Nanobody replacements against a LexA repressor DNA-binding domain-containing protein

The target was a LexA repressor DNA-binding domain-containing protein from Microbacteriaceae.

Target sequence, possibly a single domain: MPLFTELTADETAPVWARRAVRFIHRHTRERGQPPTFREVFAELAAHDPDAAERQEAWSSASVRYLTMVHWRRRGWIRFRREPRTLRSGPAAGELFTLGPTRYTPTRKSRA

Starting nanobody (VHH), numbered sequentially along the chain: QVQLVESGGGLVQAGGSLRLSCAASGFTFSISEMNWFRRAPGKEREFVAAINWSSGSTFYTDSVQGRFTISRDHAKNTVSLQMNSLRPEDTAVYYCAAEDRYSRREFGYWGQGTRVTVSA

The predicted pose of the binder on its target:
């Protein structure tokens, strides 16, 4: 599955966005400011078992930007044009509600 | 320091075609990706297309997939957007943008835009 599809599809995106929101909160708490989009993507890539095979996609500014815009439209994050303005969004709480079975990222249909 | 200059905008009938061009100058060796964005009246700027500068891999927003083609010319340091089957909703100011592999800000370089109007 292409990375952008996995980061934005209904079935798989919430697991990735949850990790991103956790990292945004942790980074802000520990460093005194939010992470950049690149810093978020570095954290996410570290948790991708296929990162080596899709390295170009992880480094793509367009994939980063479009993923963040998608997640903002879902209400999971918010940001302004200025750097380091990432925050959890008004619907971020849905990412932390236990899913039907588990938190493992998957492209498979739900059981 | 990179300068981007768009050209090729204009008025065209629905169903018609138009080709936009973006010339990059200055310290262009650090560019990793070239992009087109657009801003329609009353709307936020939106992504249209991207091309990886070295590999030529392309990526498109869904609404233009199959109608628009992004391409690059290394010799001229240009990126182009071939727009076919144009619709009135494609009316926008089109912006060229570049990703610098050393910058911390996404799309650190922007042109001033070229206006495209698609009449019914």
């Amino acid at each position: 599955m292409p990375l952008f599809t996995e980061l934005t599809a209904d079935e798989t995106a919430p697991v990735w966005a949850r990790r991103a929101v956790r990292f945004i909160h942790r980074h802000t708490r520990e460093r005194g400011q939010p992470p950049t989009f690149r810093e978020v993507f570095a954290e996410l890539a570290a948790h991708d078992p296929d990162a080596a095979e899709r390295q170009e996609a992880w480094s793509s500014a367009s994939v980063r930007y479009l993923t963040m815009v998608h997640w903002r439209r879902r209400g999971w994050i918010r940001f302004r044009r200025e750097p380091r303005t990432l925050r959890s969004g008004p619907a971020a709480g849905e990412l932390f509600t236990l899913g039907p079975t588990r938190y493992t990222p998957t492209r498979k249909s739900r059981a | 320091q990179v300068q981007l200059v768009e050209s090729g905008g204009g008025l065209v009938q629905a169903g018609g075609s138009l080709r936009l061009s973006c010339a990059a100058s200055g310290f262009t060796f650090s560019i990793s990706e070239m992009n087109w964005f657009r801003r329609a009246p009353g709307k936020e700027r939106e992504f249209v297309a991207a091309i990886n500068w070295s590999s030529g891999s392309t990526f498109y927003t869904d609404s233009v997939q199959g109608r628009f083609t992004i391409s690059r010319d290394h010799a001229k340091n240009t990126v182009s957007l071939q727009m076919n089957s144009l619709r009135p909703e494609d009316t926008a100011v089109y912006y060229c943008a570049a990703e610098d592999r050393y910058s911390r800000r996404e799309f650190g370089y922007w042109g001033q835009g070229t206006r495209v109007t698609v009449s019914a």

All structures and outcomes were computed rather than measured, with each effect judged by comparing predicted interfaces.

Mutant 1. E106->D, in CDR3, ranked about level with the starting nanobody, which remained the working design. The glutamate had rested against target F37 and formed a salt bridge with target R64. The shorter aspartate gave up F37 but paired with both R38 and R64 and touched A61 on the target, while binder N52 settled against target E56. Either acid seemed to suit this basic patch.

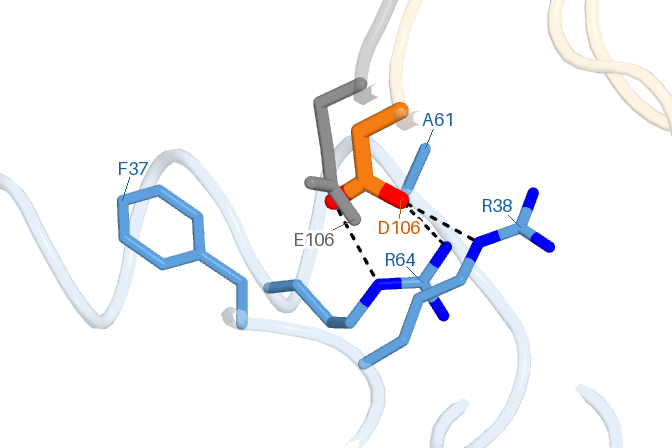
E106->D with target F37, R38, A61 and R64, showing the old side chain in gray, the new one in orange and target residues in blue. Dashes in these pictures mark polar contacts in a single prediction; the description keeps to bonds found in a majority of the models.

Mutant 2. S57->N, in CDR2, left computed binding essentially unchanged and was not kept. The serine had only grazed target E56, whereas the asparagine hydrogen-bonded to it, and binder N52 also came to rest against E56. The added hydrogen bond brought no evident benefit.

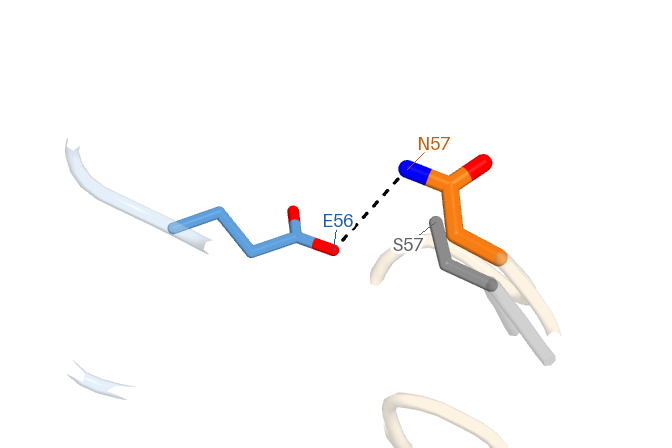
S57->N beside target E56.

Mutant 3. N52->E, in CDR2, gave a much poorer predicted binder. The asparagine had hydrogen-bonded to target E56, and the mutant could not be placed reliably on the target. Replacing a hydrogen-bond donor with a carboxylate probably set two negative charges against each other.

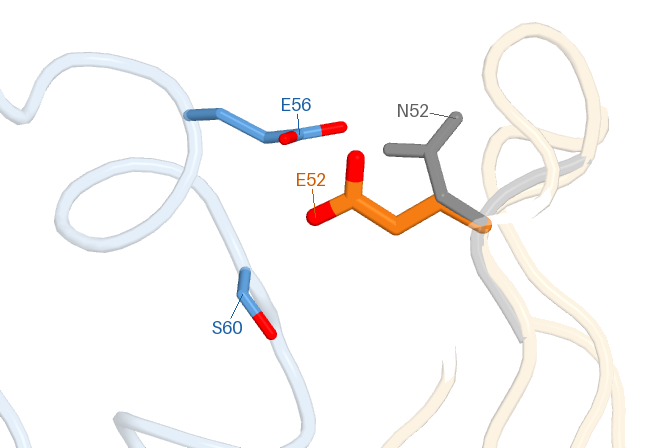
N52->E laid onto the earlier design's pose, with target E56 and S60.

Mutant 4. With E106->L, computed binding went down sharply. No dependable complex emerged, so the leucine's contacts were unknown. It could not have kept the glutamate's salt bridge to target R64, which the tolerated aspartate had preserved, suggesting that charge mattered here.

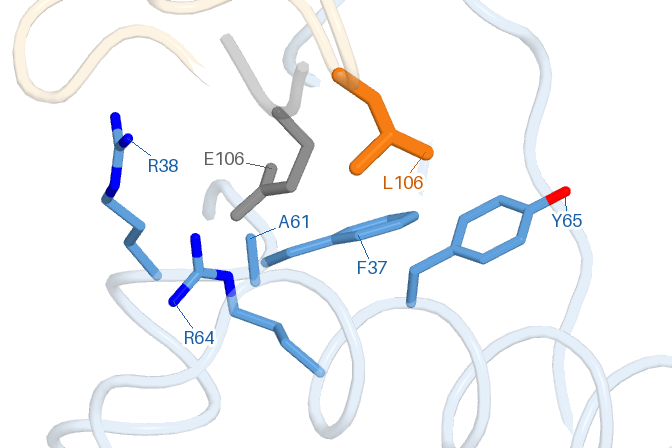
E106->L among target F37, R38, A61, R64 and Y65.

Mutant 5. S57->E was predicted to destabilize the complex severely. The serine had sat at the edge of target E56, and with glutamate the binding arrangement became uncertain. Repulsion between the acids was a plausible cause, although the longer side chain may also have fitted poorly.

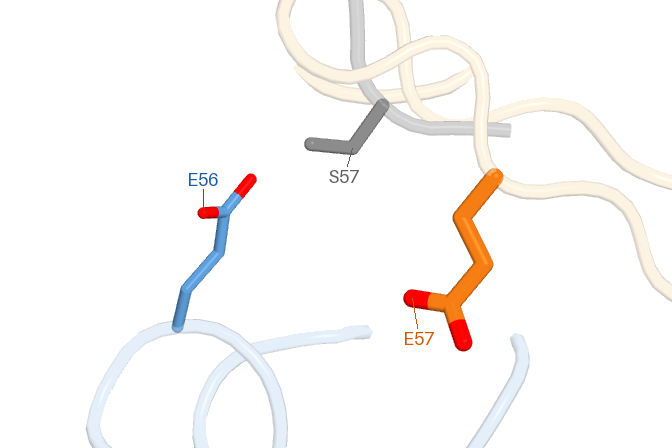
S57->E near target E56.

Mutant 6. E33->M, in CDR1, ranked far worse than the working design. The glutamate had hydrogen-bonded to target S60 and S62, including the S62 backbone, and lain against target A61 and S62. The mutant had no trustworthy pose. Methionine offered similar reach but presumably could not replace the carboxylate as an acceptor for these hydroxyl and backbone groups.

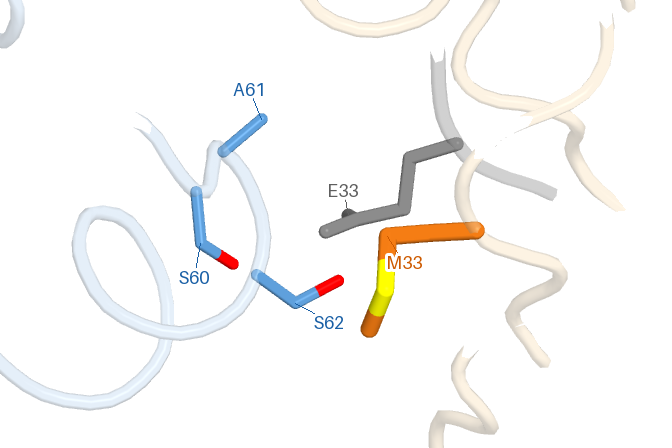
E33->M with target S60, A61 and S62.

Mutant 7. E33->W lowered computed binding by a wide margin. The prediction did not settle on a complex. Tryptophan could not accept the glutamate's hydrogen bonds from target S60 and S62, and its bulk may have added crowding. Together with the methionine result, this pointed to a need for polar contacts over hydrophobic surface.

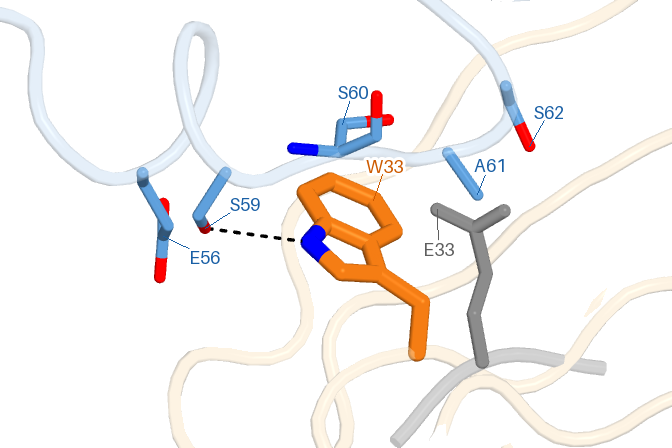
E33->W with target E56, S59, S60, A61 and S62.

Mutant 8. The modelled interface deteriorated greatly with E99->Y, in CDR3. The glutamate had formed salt bridges with target R38 and R64 and touched target A61. The mutant's placement was unreliable, so this result alone could not separate the loss of charge from the difficulty of fitting a large ring.

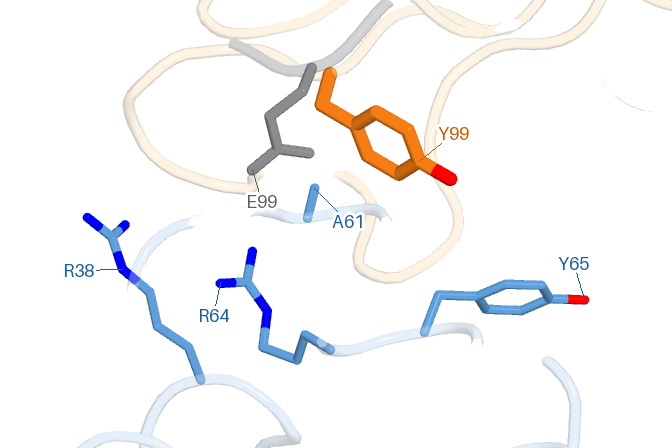
E99->Y among target R38, A61, R64 and Y65.

Mutant 9. E99->Q made little difference to the ranking, and the working design kept E99. Glutamine retained the contact with target A61 but lost the salt bridges to target R38 and R64. The charge therefore appeared dispensable, making size or shape the likelier problem with tyrosine.

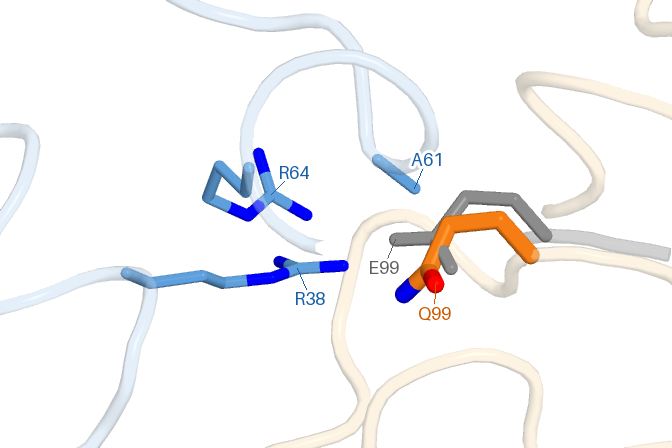
E99->Q with target R38, A61 and R64.

Mutant 10. E106->M was a poorer predicted binder. Methionine kept the contact with target F37 and spread across target A61, R64 and Y65, but the salt bridge to R64 was gone. Broader packing apparently did not repay the lost charge. The penalty was smaller than with leucine, perhaps because an unbranched chain fitted more easily.

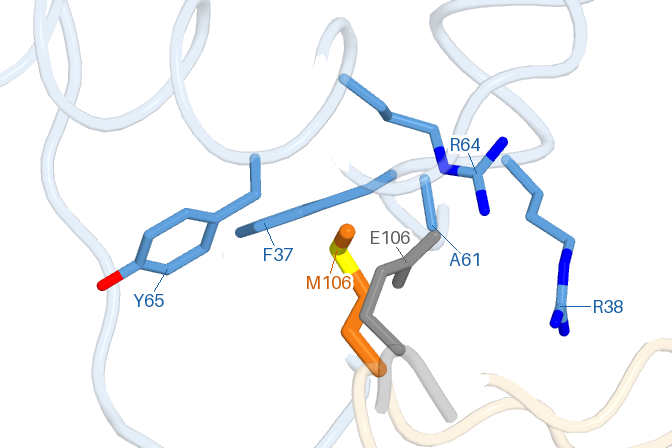
E106->M among target F37, R38, A61, R64 and Y65.

Mutant 11. Computed binding fell steeply with S57->L. The mutant yielded no reliable structure, and the serine's marginal contact with target E56 did not explain so large an effect. Since asparagine was tolerated while glutamate and leucine were not, the position seemed to prefer a small, neutral, polar residue.

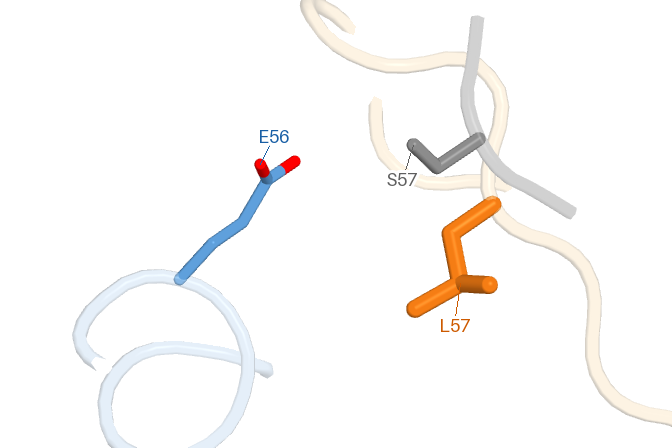
S57->L beside target E56.

Mutant 12. G108->S, in CDR3, ranked better and became the working design. Neither residue made a persistent contact with the target, but the backbone of binder R101 gained a hydrogen bond to target R38. The benefit was probably indirect, with the less flexible serine perhaps favoring a loop shape suited to the target.

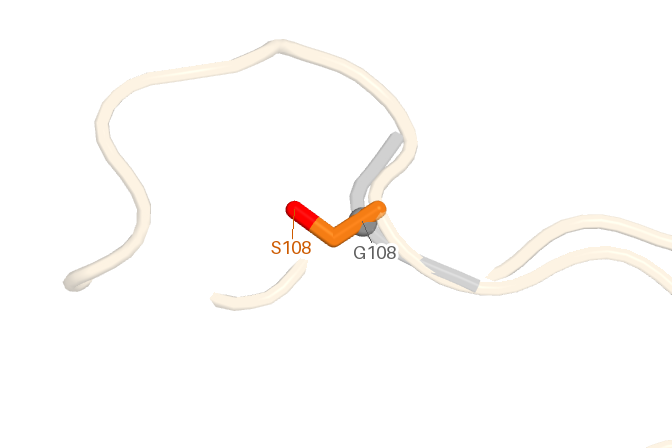
G108->S, with no target residue close enough to be drawn.

Mutant 13. S55->D, in CDR2, ranked far below the working design that now carried S108. The serine had hydrogen-bonded to target E56, and the mutant lacked a credible bound arrangement. As with N52->E, the likely explanation was that a hydrogen-bond partner of E56 had become a repelling charge.

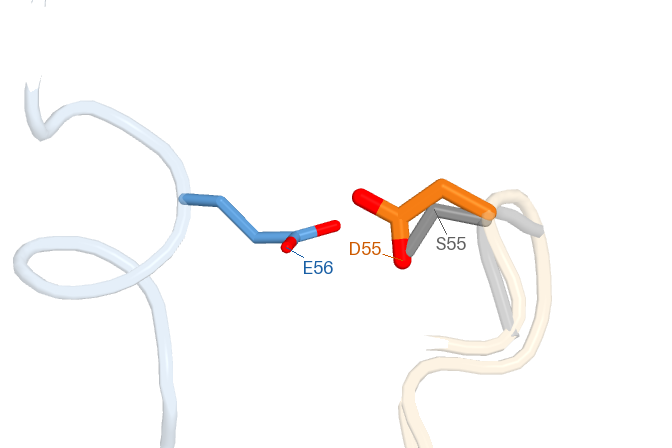
S55->D laid onto the earlier design's pose, with target E56.

Mutant 14. The modelled interface improved with R104->L, in CDR3, and the replacement joined S108 in the working design. The arginine had held a positive charge close to target R84, whereas leucine lay against target P83. Binder E33 also gained a hydrogen bond to the backbone of target A61, and binder F59 came against target S62. Relief of repulsion and the new nonpolar contact may both have contributed.

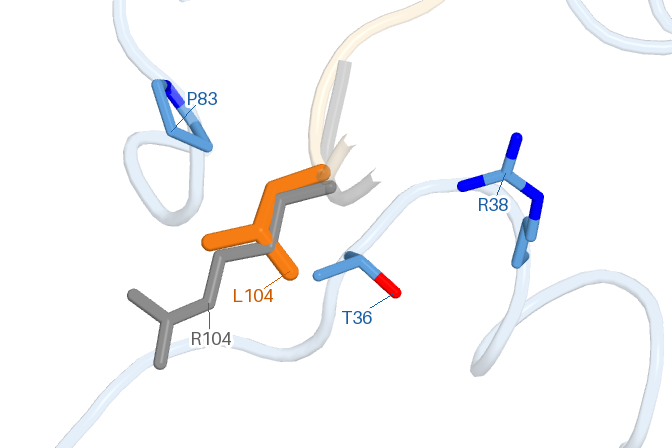
R104->L with target T36, R38 and P83.

Mutant 15. F107->H, in CDR3, was predicted to destabilize the complex greatly. Phenylalanine had covered target A61 and Y65, while histidine reached only Y65. Binder F59 lost its contact with target S62, although binder framework residue F37 picked one up with Y65. The smaller, more polar ring probably matched this nonpolar surface less well.

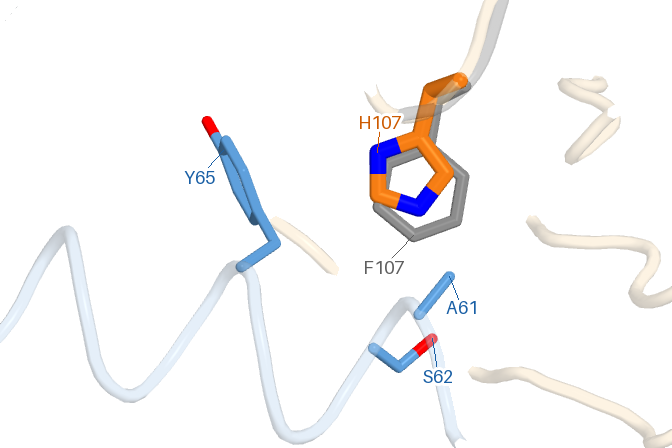
F107->H with target A61, S62 and Y65.

Mutant 16. F107->P produced a far poorer predicted binder. Its position on the target could not be established. Proline removed the ring that had lain over target A61 and Y65 and may also have distorted the CDR3 backbone. Both replacements here were consistent with a need for a large hydrophobic side chain.

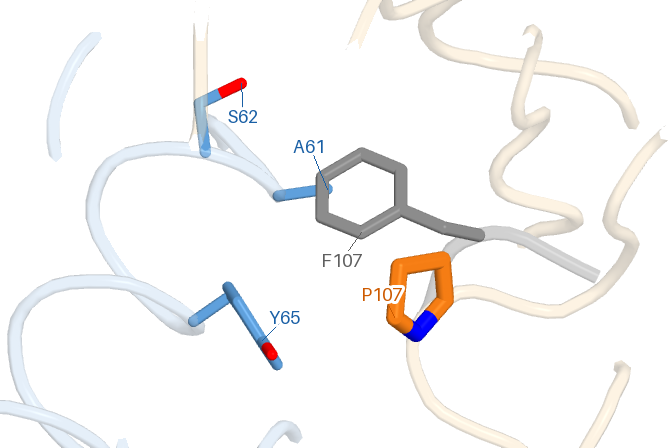
F107->P with target A61, S62 and Y65.

Mutant 17. Computed binding went up with N52->R, which was carried forward alongside L104 and S108. The asparagine's hydrogen bond to target E56 became a salt bridge. The arginine also lay along target S59 and S60 and hydrogen-bonded to the S59 backbone, while binder S57 lost a hydrogen bond it had by then formed to E56. Given the opposite result with glutamate, complementary charge probably helped, as did the longer reach.

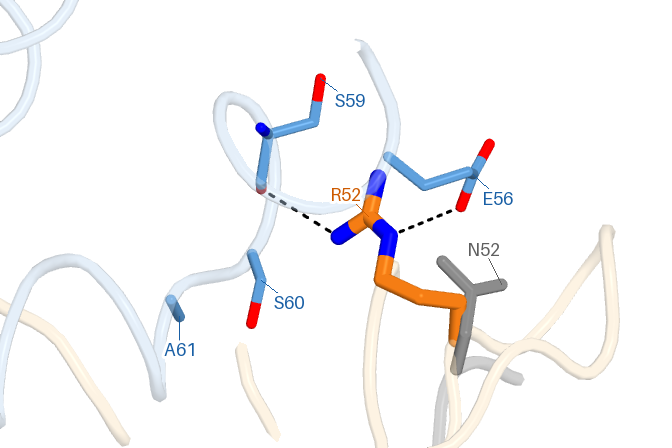
N52->R with target E56, S59, S60 and A61.

Mutant 18. S54->R, in CDR2, ranked about the same as the working design and was not adopted. Neither serine nor arginine engaged the target consistently. Extra positive charge in this loop seemed to offer nothing without a partner in reach.

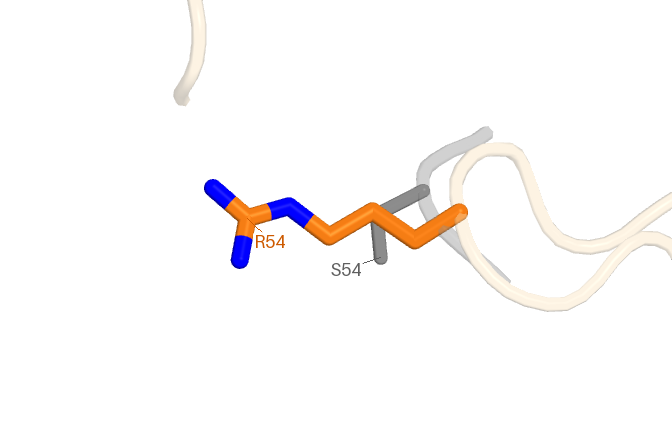
S54->R, with no target residue near enough to be drawn.

The best design combined G108->S, R104->L and N52->R. It ranked far better than the starting nanobody, and its interface was predicted with confidence.

Final sequence: QVQLVESGGGLVQAGGSLRLSCAASGFTFSISEMNWFRRAPGKEREFVAAIRWSSGSTFYTDSVQGRFTISRDHAKNTVSLQMNSLRPEDTAVYYCAAEDRYSLREFSYWGQGTRVTVSA

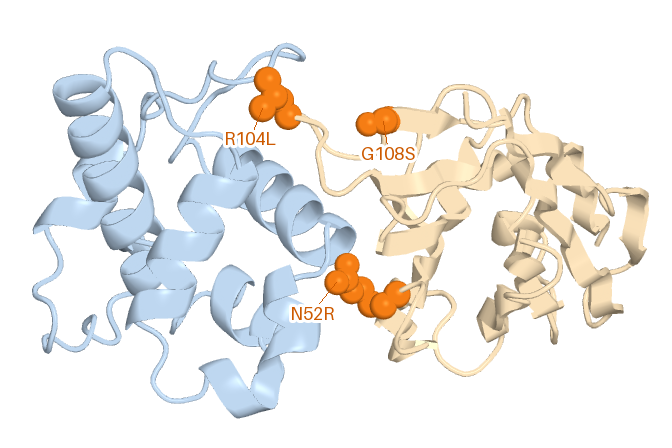
The whole final complex, with the target in pale blue, the binder in pale orange and the side chains that differ from the start as orange spheres.

The predictions favored a binder that matched the target's charge patch by patch. Around target E56, they favored a long, positive side chain at binder position 52 and small, neutral, polar residues at 55 and 57. At target R38 and R64, they favored an acid at binder 106, while glutamate or glutamine served at 99. Near target P83 and R84, leucine at binder 104 was preferred to arginine.

Along target S60 to Y65, the favored residues were a hydrogen-bond-accepting glutamate at binder 33 and a hydrophobic phenylalanine at 107. Serine was preferred to glycine at binder 108 despite having no lasting contact. Untested binder positions also carried the final modelled interface: N35 hydrogen-bonded to target S62, F47 and F59 covered target S62 and L66, the D100 and S103 backbones held target R38, and R105 hydrogen-bonded to the target backbone from R80 to E82.

The replacements to avoid, by these predictions, were acids at binder 52, 55 or 57, hydrophobic residues at 33, 57 or 106, a bulky ring at 99, and histidine or proline at 107.